The target is a DUF4375 domain-containing protein from Planctomycetaceae.

Target sequence: MSERLEEKTNPLMEAVTSDARWELEDELLVQVLGFTLYGYAFGVGRVIFLMDVEDINASVAGQLAALGVGPKYAQGLVEAAFECFMNEEDQSVHSQLVNIGHSHIASEDLSECVESIFKNTETLREHME

Starting nanobody, numbered sequentially rather than by an antibody scheme: DVQLQESGGGLVQAGGSLRLSCAASGSLLNFFAVGWWRQAPGKEREFVARILSFGSAKLADSVKGRFTISIDSAENTLALQMNRLKPEDTAVYYCFAVAKEAYWGQGTQVTVSS

Folding the sequences together gives this model.
């Protein structure tokens, strides 16, 4: 069921996790990837494949857990991303990341999306340090 | 726009405890991260702790094991529980919140006497 969605999300995940800047222990980076991935996966799943939201959410949670984050952490992130996406008035950073991912659903080249993940992580890190 | 207000500071004996609170004009869960910095007299601001709204906490090495950071979403307050306080913890403590920009409160004085 989710195999079609994962065929679309796998190139994004592989490009991010194979990049020299990728570190699983970098929670900021994991968060930015997670919210961005959700927006992309939601758009592809709903708009292109007409999947149920529950199946999209389960797939994204599974992909995040497969990276090595805890299953509860992955589920919580997906739930937060869904809530942000469903609230059109939400102007949070989380909502902005979801919208960035969603904006790429028709892109043939995901390199801009991948770069945005690393660049946005560093922007957030600069505000915290 | 975004307003952050600290409370709970004061004078305490070494070894004592204080709980700082920070109230925000909007939901704290809408920020990517919220936390605390401090500034002692004559020193630069120093990171104390932050918590990701949907993630984990990180504390400075100097306060690990003594301080705890938490969000009470029902009361929309950020808290810093400070235990086993030392004179070197004496500082003005600032609440901060991170979205596209960083936002800061006015600060609350913590004084730890020996």
């Amino acid at each position: 069921m989710s195999e079609r969605l994962e065929e679309k999300t796998n190139p994004l995940m592989e490009a991010v996790t194979s990049d020299a800047r990728w570190e699983l222990e970098d929670e900021l980076l994991v968060q930015v990837l997670g919210f961005t991935l959700y927006g992309y996966a939601f758009g592809v799943g709903r708009v292109i494949f007409l999947m149920d939201v529950e199946d999209i959410n389960a797939s994204v949670a599974g992909q995040l857990a497969a990276l090595g984050v805890g299953p509860k952490y992955a589920q919580g992130l997906v739930e937060a991303a869904f809530e942000c996406f469903m609230n059109e008035e939400d102007q949070s950073v989380h909502s902005q990341l979801v919208n960035i991912g969603h904006s790429h659903i028709a892109s043939e080249d995901l390199s801009e999306c991948v770069e945005s993940i690393f660049k946005n992580t560093e922007t957030l890190r600069e505000h915290m340090e | 726009d975004v307003q952050l207000q600290e409370s709970g500071g004061g004078l305490v004996q070494a070894g004592g405890s204080l709980r700082l609170s920070c109230a925000a004009s909007g939901s704290l869960l809408n920020f990517f991260a919220v936390g605390w910095w401090r500034q002692a007299p004559g020193k630069e601001r120093e990171f104390v702790a932050r918590i990701l709204s949907f993630g984990s906490a990180k504390l400075a090495d100097s306060v690990k094991g003594r301080f705890t950071i938490s969000i009470d979403s029902a009361e929309n307050t950020l808290a810093l529980q400070m235990n086993r306080l030392k004179p070197e913890d004496t500082a003005v403590y600032y609440c901060f919140a991170v979205a596209k920009e960083a936002y800061w409160g006015q600060g609350t004085q913590v004084t730890v006497s020996s």

All structures and binding effects here are computed predictions, and experiments might give different results.

What happens when the binder takes F31H in CDR1 and F54M in CDR2?

Predicted affinity stays about the same, so the starting design remains the running best. Position 31 loses its faint contact with target H94. M54 keeps the backbone hydrogen bond to target Q31 and the contact with A80, but lacks the ring's packing against F35 and H94. Contacts also shift elsewhere, and a new salt bridge from binder R50 to target E129 may help offset the losses.

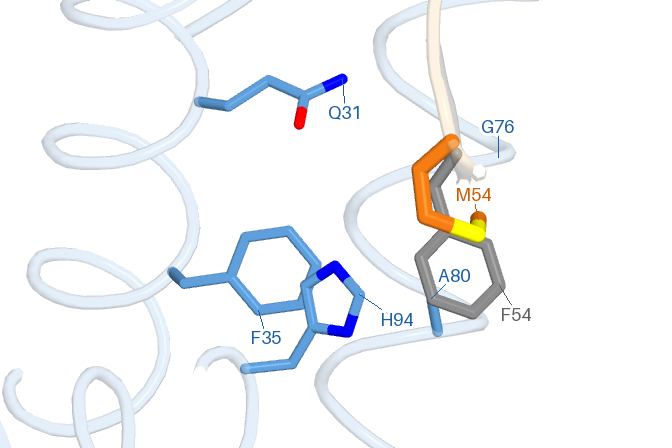
F54M is shown near target Q31, F35, A80 and H94, with the old side chain gray, the new one orange and target residues blue. These views use one predicted model apiece and draw its polar contacts as dashes; a bond that most other predictions lack is treated as absent in the text.

How does G55R in CDR2 fare?

Computed binding goes down. The glycine lightly brushes target E27, Q31 and Y73. Arginine could in principle pair with that glutamate, but the variant cannot be placed reliably on the target, which suggests that a long side chain fits poorly here.

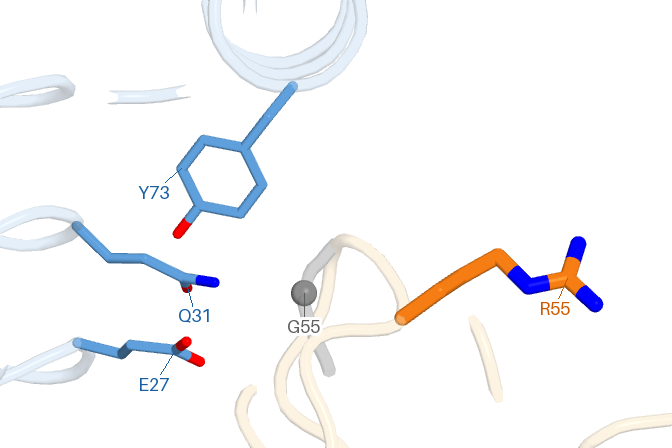
G55R is shown beside target E27, Q31 and Y73.

What does A33F do in CDR1?

Predicted affinity decreases. The alanine's methyl group rests against target M128, and with phenylalanine the binding arrangement becomes uncertain. The ring probably needs more room than this spot offers.

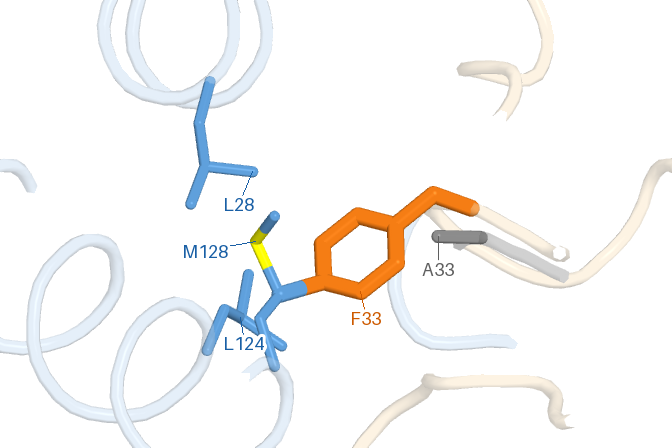
A33F appears with target L28, L124 and M128.

What comes of V98Y in CDR3?

Computed binding holds roughly level, and the edit is not kept. Valine contacts target H127 and M128, while tyrosine lies against V93, L124 and H127. Among other shifts, binder R50 gains a salt bridge to target E129 and binder F54 loses target A80, so the design seems to trade contacts for others of similar worth.

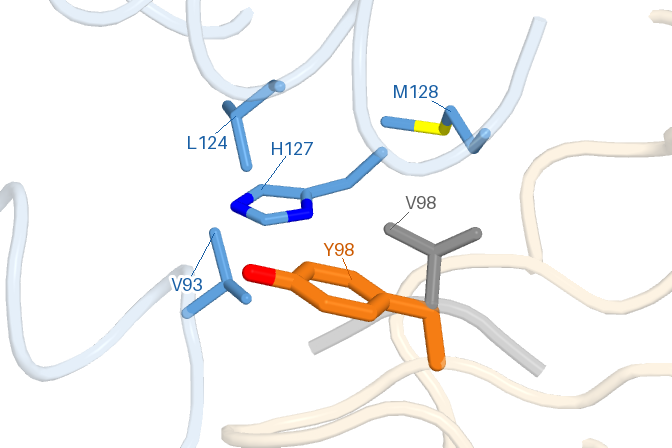
V98Y is drawn among target V93, L124, H127 and M128.

How does the binder respond to F32Y in CDR1?

Its predicted affinity decreases. F32 sits among target L28, Q31, V93, H94 and L124, whereas the tyrosine design has no dependable bound structure. The only addition is a hydroxyl, which may be too bulky or too polar for this largely hydrophobic patch.

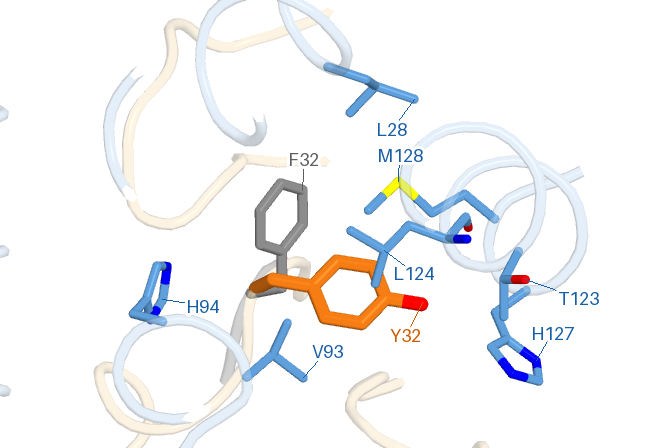
F32Y is laid onto the earlier design's pose, near target L28, V93, H94 and L124.

What about G55I in CDR2?

Computed binding goes down. Glycine's light contacts with target E27, Q31 and Y73 give way to an unsettled complex. Since uncharged isoleucine fares poorly as well as arginine, size or backbone shape is a likelier cause than charge.

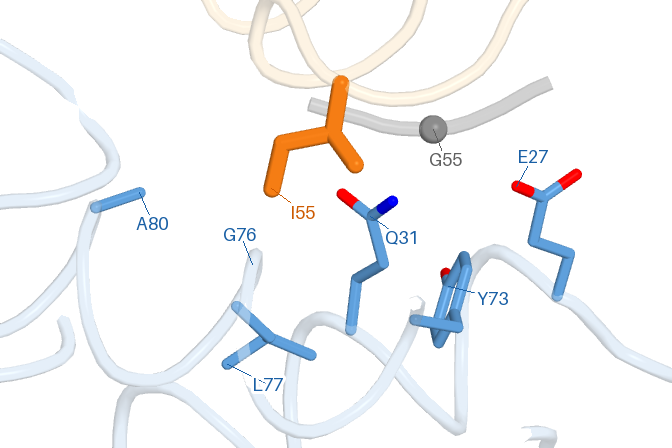
G55I is shown with target E27, Q31, Y73 and L77.

And G55Y at the same position?

Again predicted affinity decreases. Tyrosine might have stacked on target Y73, which glycine only grazes, but no trustworthy placement emerges. All three replacements suggest that this loop needs glycine's small size or backbone freedom.

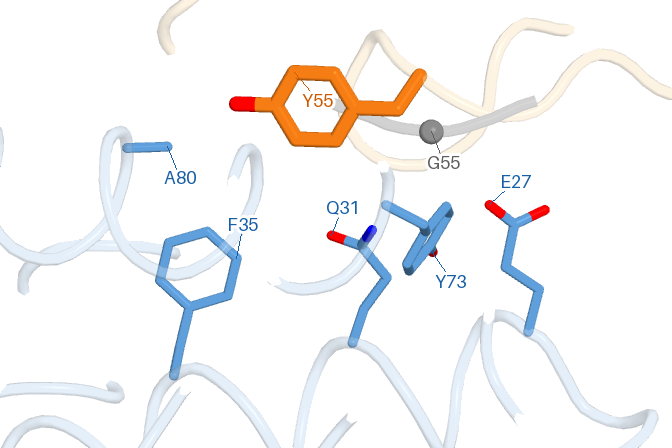
G55Y is overlaid on the earlier design's pose, beside target E27, Q31, F35 and Y73.

What follows from pairing N30S in CDR1 with F54N in CDR2?

Computed binding goes down, and the binder's position becomes unclear. N30 only skims target S92, V93 and H94, while F54 presses against target F35, A80 and H94. Replacing that ring with a small polar amide is a plausible cause, though the two edits are not tested apart.

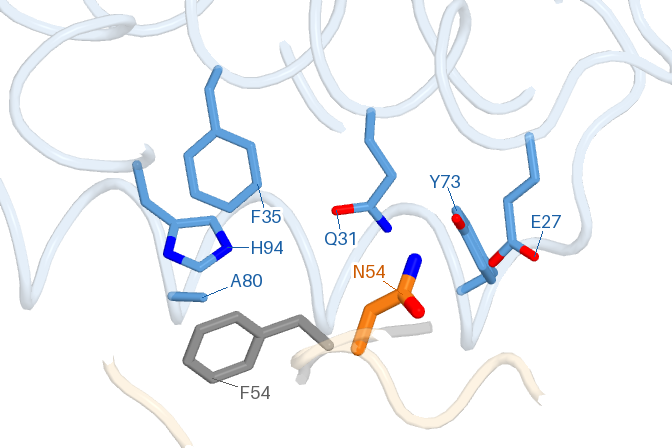
F54N is laid onto the earlier design's pose, with target Q31, F35, A80 and H94.

What is the effect of F32M in CDR1?

Predicted affinity increases greatly, and this design becomes the running best. Methionine keeps the contacts with target L28, V93, H94 and L124, gives up Q31 and reaches M128. Binder N30 also settles against target S92. A flexible hydrophobic chain probably follows the shape of this patch better than a rigid ring does.

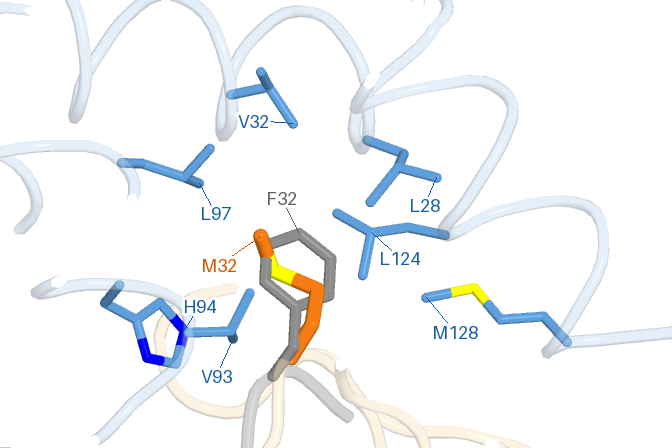
F32M is drawn among target L28, V93, H94, L124 and M128.

With M32 in place, how do N30S in CDR1 and L52H in CDR2 fare?

Computed binding goes down sharply, with no reliable complex. In the running best, N30 touches target S92 and shares a backbone hydrogen bond with target V93, while L52 lies against target E27 and L28. A polar ring may be a poor substitute for leucine, but either edit could be responsible.

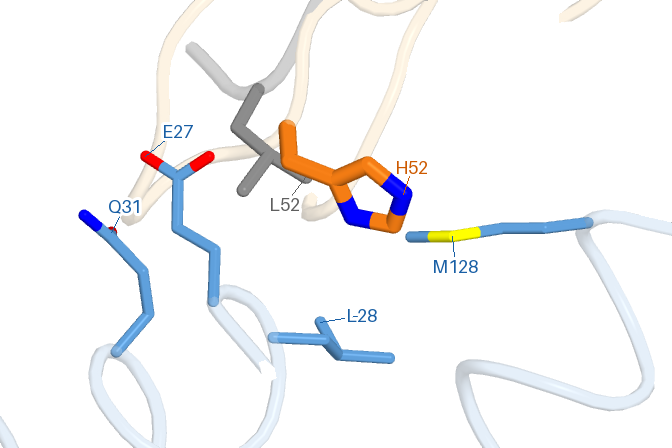
L52H is overlaid on the earlier design's pose, near target E27, L28, Q31 and M128.

What does S53T do in CDR2?

Predicted affinity decreases. Serine hardly reaches target H94, whereas threonine forms a hydrogen bond with it, so the contacts do not explain the loss. In general, an interface hydrogen bond need not be a net gain, because its partners give up bonds to water.

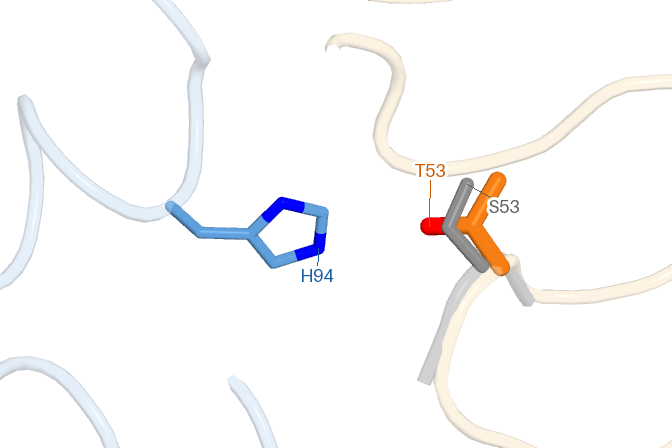
S53T appears next to target H94.

How does S56D in CDR2 turn out?

Computed binding goes down steeply. S56 holds target E27 through backbone and side-chain hydrogen bonds, and the aspartate design finds no convincing fit. Aspartate lacks serine's hydroxyl donor, and its negative charge probably repels the glutamate.

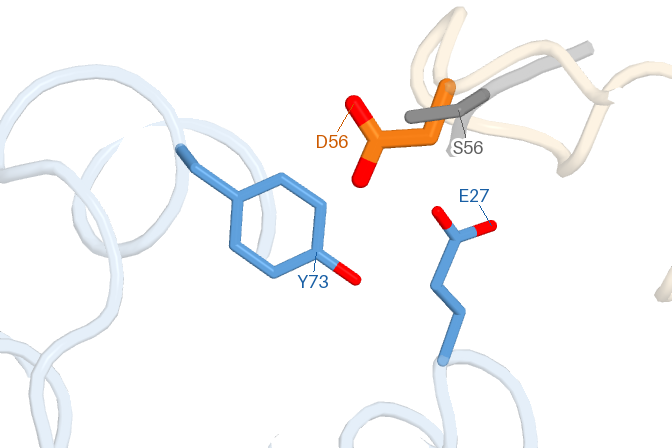
S56D is shown beside target E27 and Y73.

What happens with S53I in CDR2?

Predicted affinity increases, and I53 joins M32 in the running best. Isoleucine rests against target H94, which serine only brushed, and binder M32 picks up target Q31. Given the threonine result, this spot appears to favor nonpolar packing against the histidine over hydrogen bonding to it.

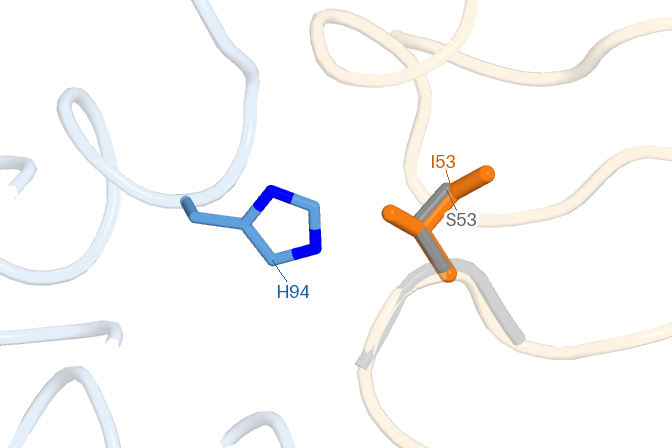
S53I appears next to target H94.

What comes of K100S in CDR3?

Computed binding is essentially unchanged, and the running best keeps its lysine. Both residues make a backbone hydrogen bond to target H127, which suggests that the lysine side chain adds little.

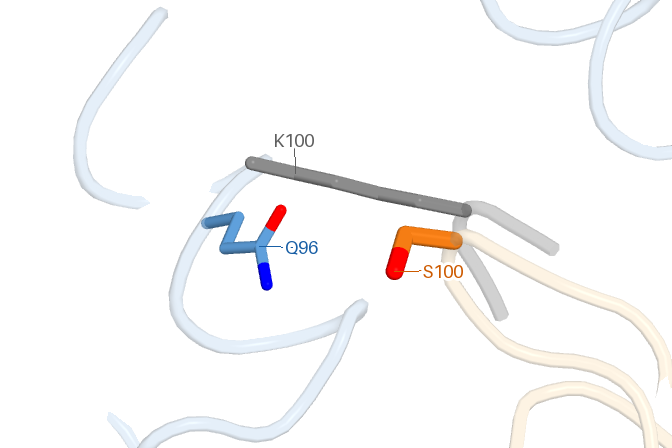
K100S is drawn with target Q96.

How does the binder take L52V in CDR2?

Its predicted affinity decreases by a wide margin. Leucine spans target E27, L28 and Q31, while the valine design cannot be positioned with confidence. Valine is also hydrophobic but is shorter and branches nearer the backbone, so reach and shape seem to matter.

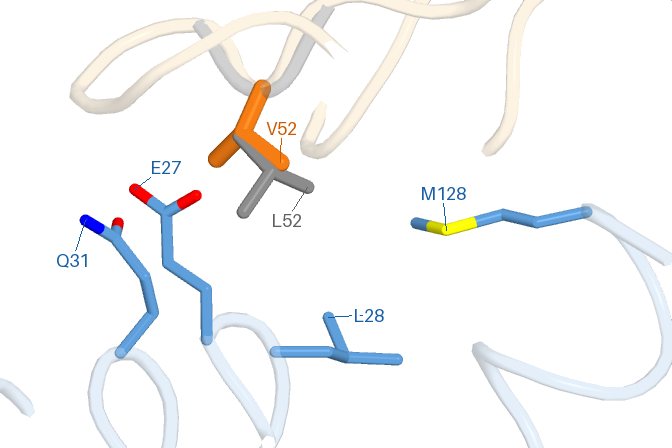
L52V is laid onto the earlier design's pose, with target E27, L28, Q31 and M128.

And L52R at that position?

Computed binding again goes down sharply. Arginine offers length and a charge opposite to that of target E27, yet no well-defined interface replaces leucine's contacts. The position probably needs a snug nonpolar fit.

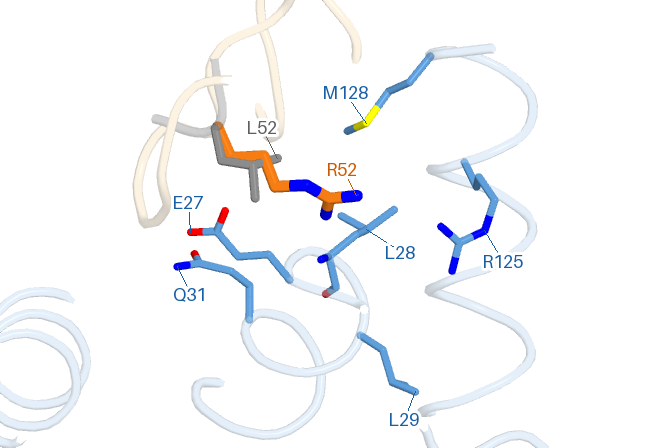
L52R is overlaid on the earlier design's pose, near target E27, L28, Q31, R125 and M128.

What does M32V do in CDR1?

Predicted affinity decreases greatly, and the bound arrangement is left in doubt. Methionine touches target L28, Q31, V93, H94, L124 and M128. Valine is likely too short to bridge these separate stretches of helix.

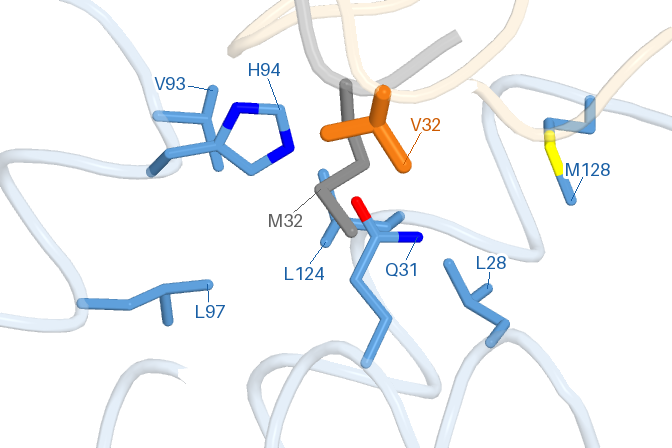
M32V is drawn among target L28, Q31, V93, H94, L124 and M128.

What follows from combining K58H in CDR2 with K100F in CDR3?

Computed binding goes up, and both edits enter the running best. Position 58 makes no lasting target contact before or after. F100 keeps the backbone hydrogen bond to target H127 and adds packing against V93, Q96, N120, T123 and L124. That makes the ring the likelier source of the gain, although no design separates the two edits.

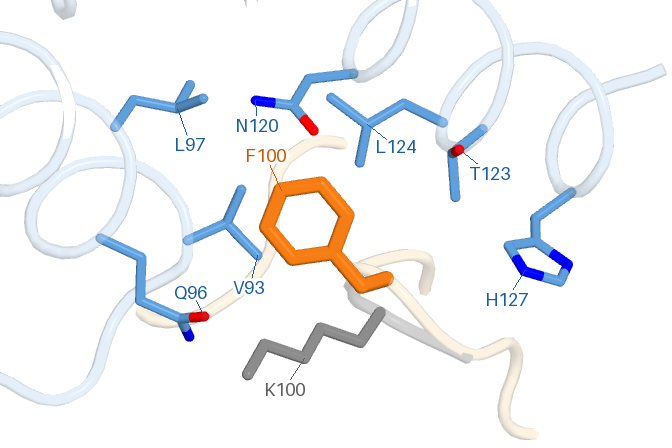
K100F is shown with target V93, Q96, N120, T123, L124 and H127.

Which design is best overall?

It is the one carrying F32M, S53I, K58H and K100F, whose predicted affinity is far above that of the start.

Its sequence: DVQLQESGGGLVQAGGSLRLSCAASGSLLNFMAVGWWRQAPGKEREFVARILIFGSAHLADSVKGRFTISIDSAENTLALQMNRLKPEDTAVYYCFAVAFEAYWGQGTQVTVSS

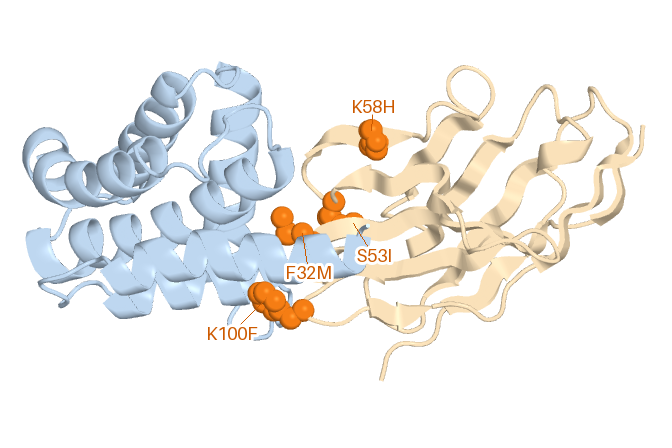
The whole final complex is shown with the target pale blue, the binder pale orange and the side chains that differ from the start as orange spheres.

What does this target want from a binder?

The predictions favor closely fitted hydrophobic side chains against the target's helices. In CDR1, flexible methionine at 32 suits the patch around target L28, V93, L124 and M128, with a small alanine beside it at 33. In CDR2, they favor leucine at 52 against target E27 and L28, isoleucine at 53 against target H94, and glycine at 55. Binder F54 covers target F35, A80 and H94, though methionine is tolerated there in one paired design. In CDR3, position 98 accepts valine or tyrosine, and phenylalanine at 100 appears useful for covering the surface around target T123 and L124.

Hydrogen bonds accompany this packing in the modelled complex: binder S56 bonds to target E27, and the binder's backbone at 30, 54 and 100 bonds to target V93, Q31 and H127, respectively.

The predictions disfavor bulk at binder positions 33 and 55, tyrosine or valine at 32, a shorter or charged residue at 52, threonine at 53, and a negative charge at 56, next to target E27.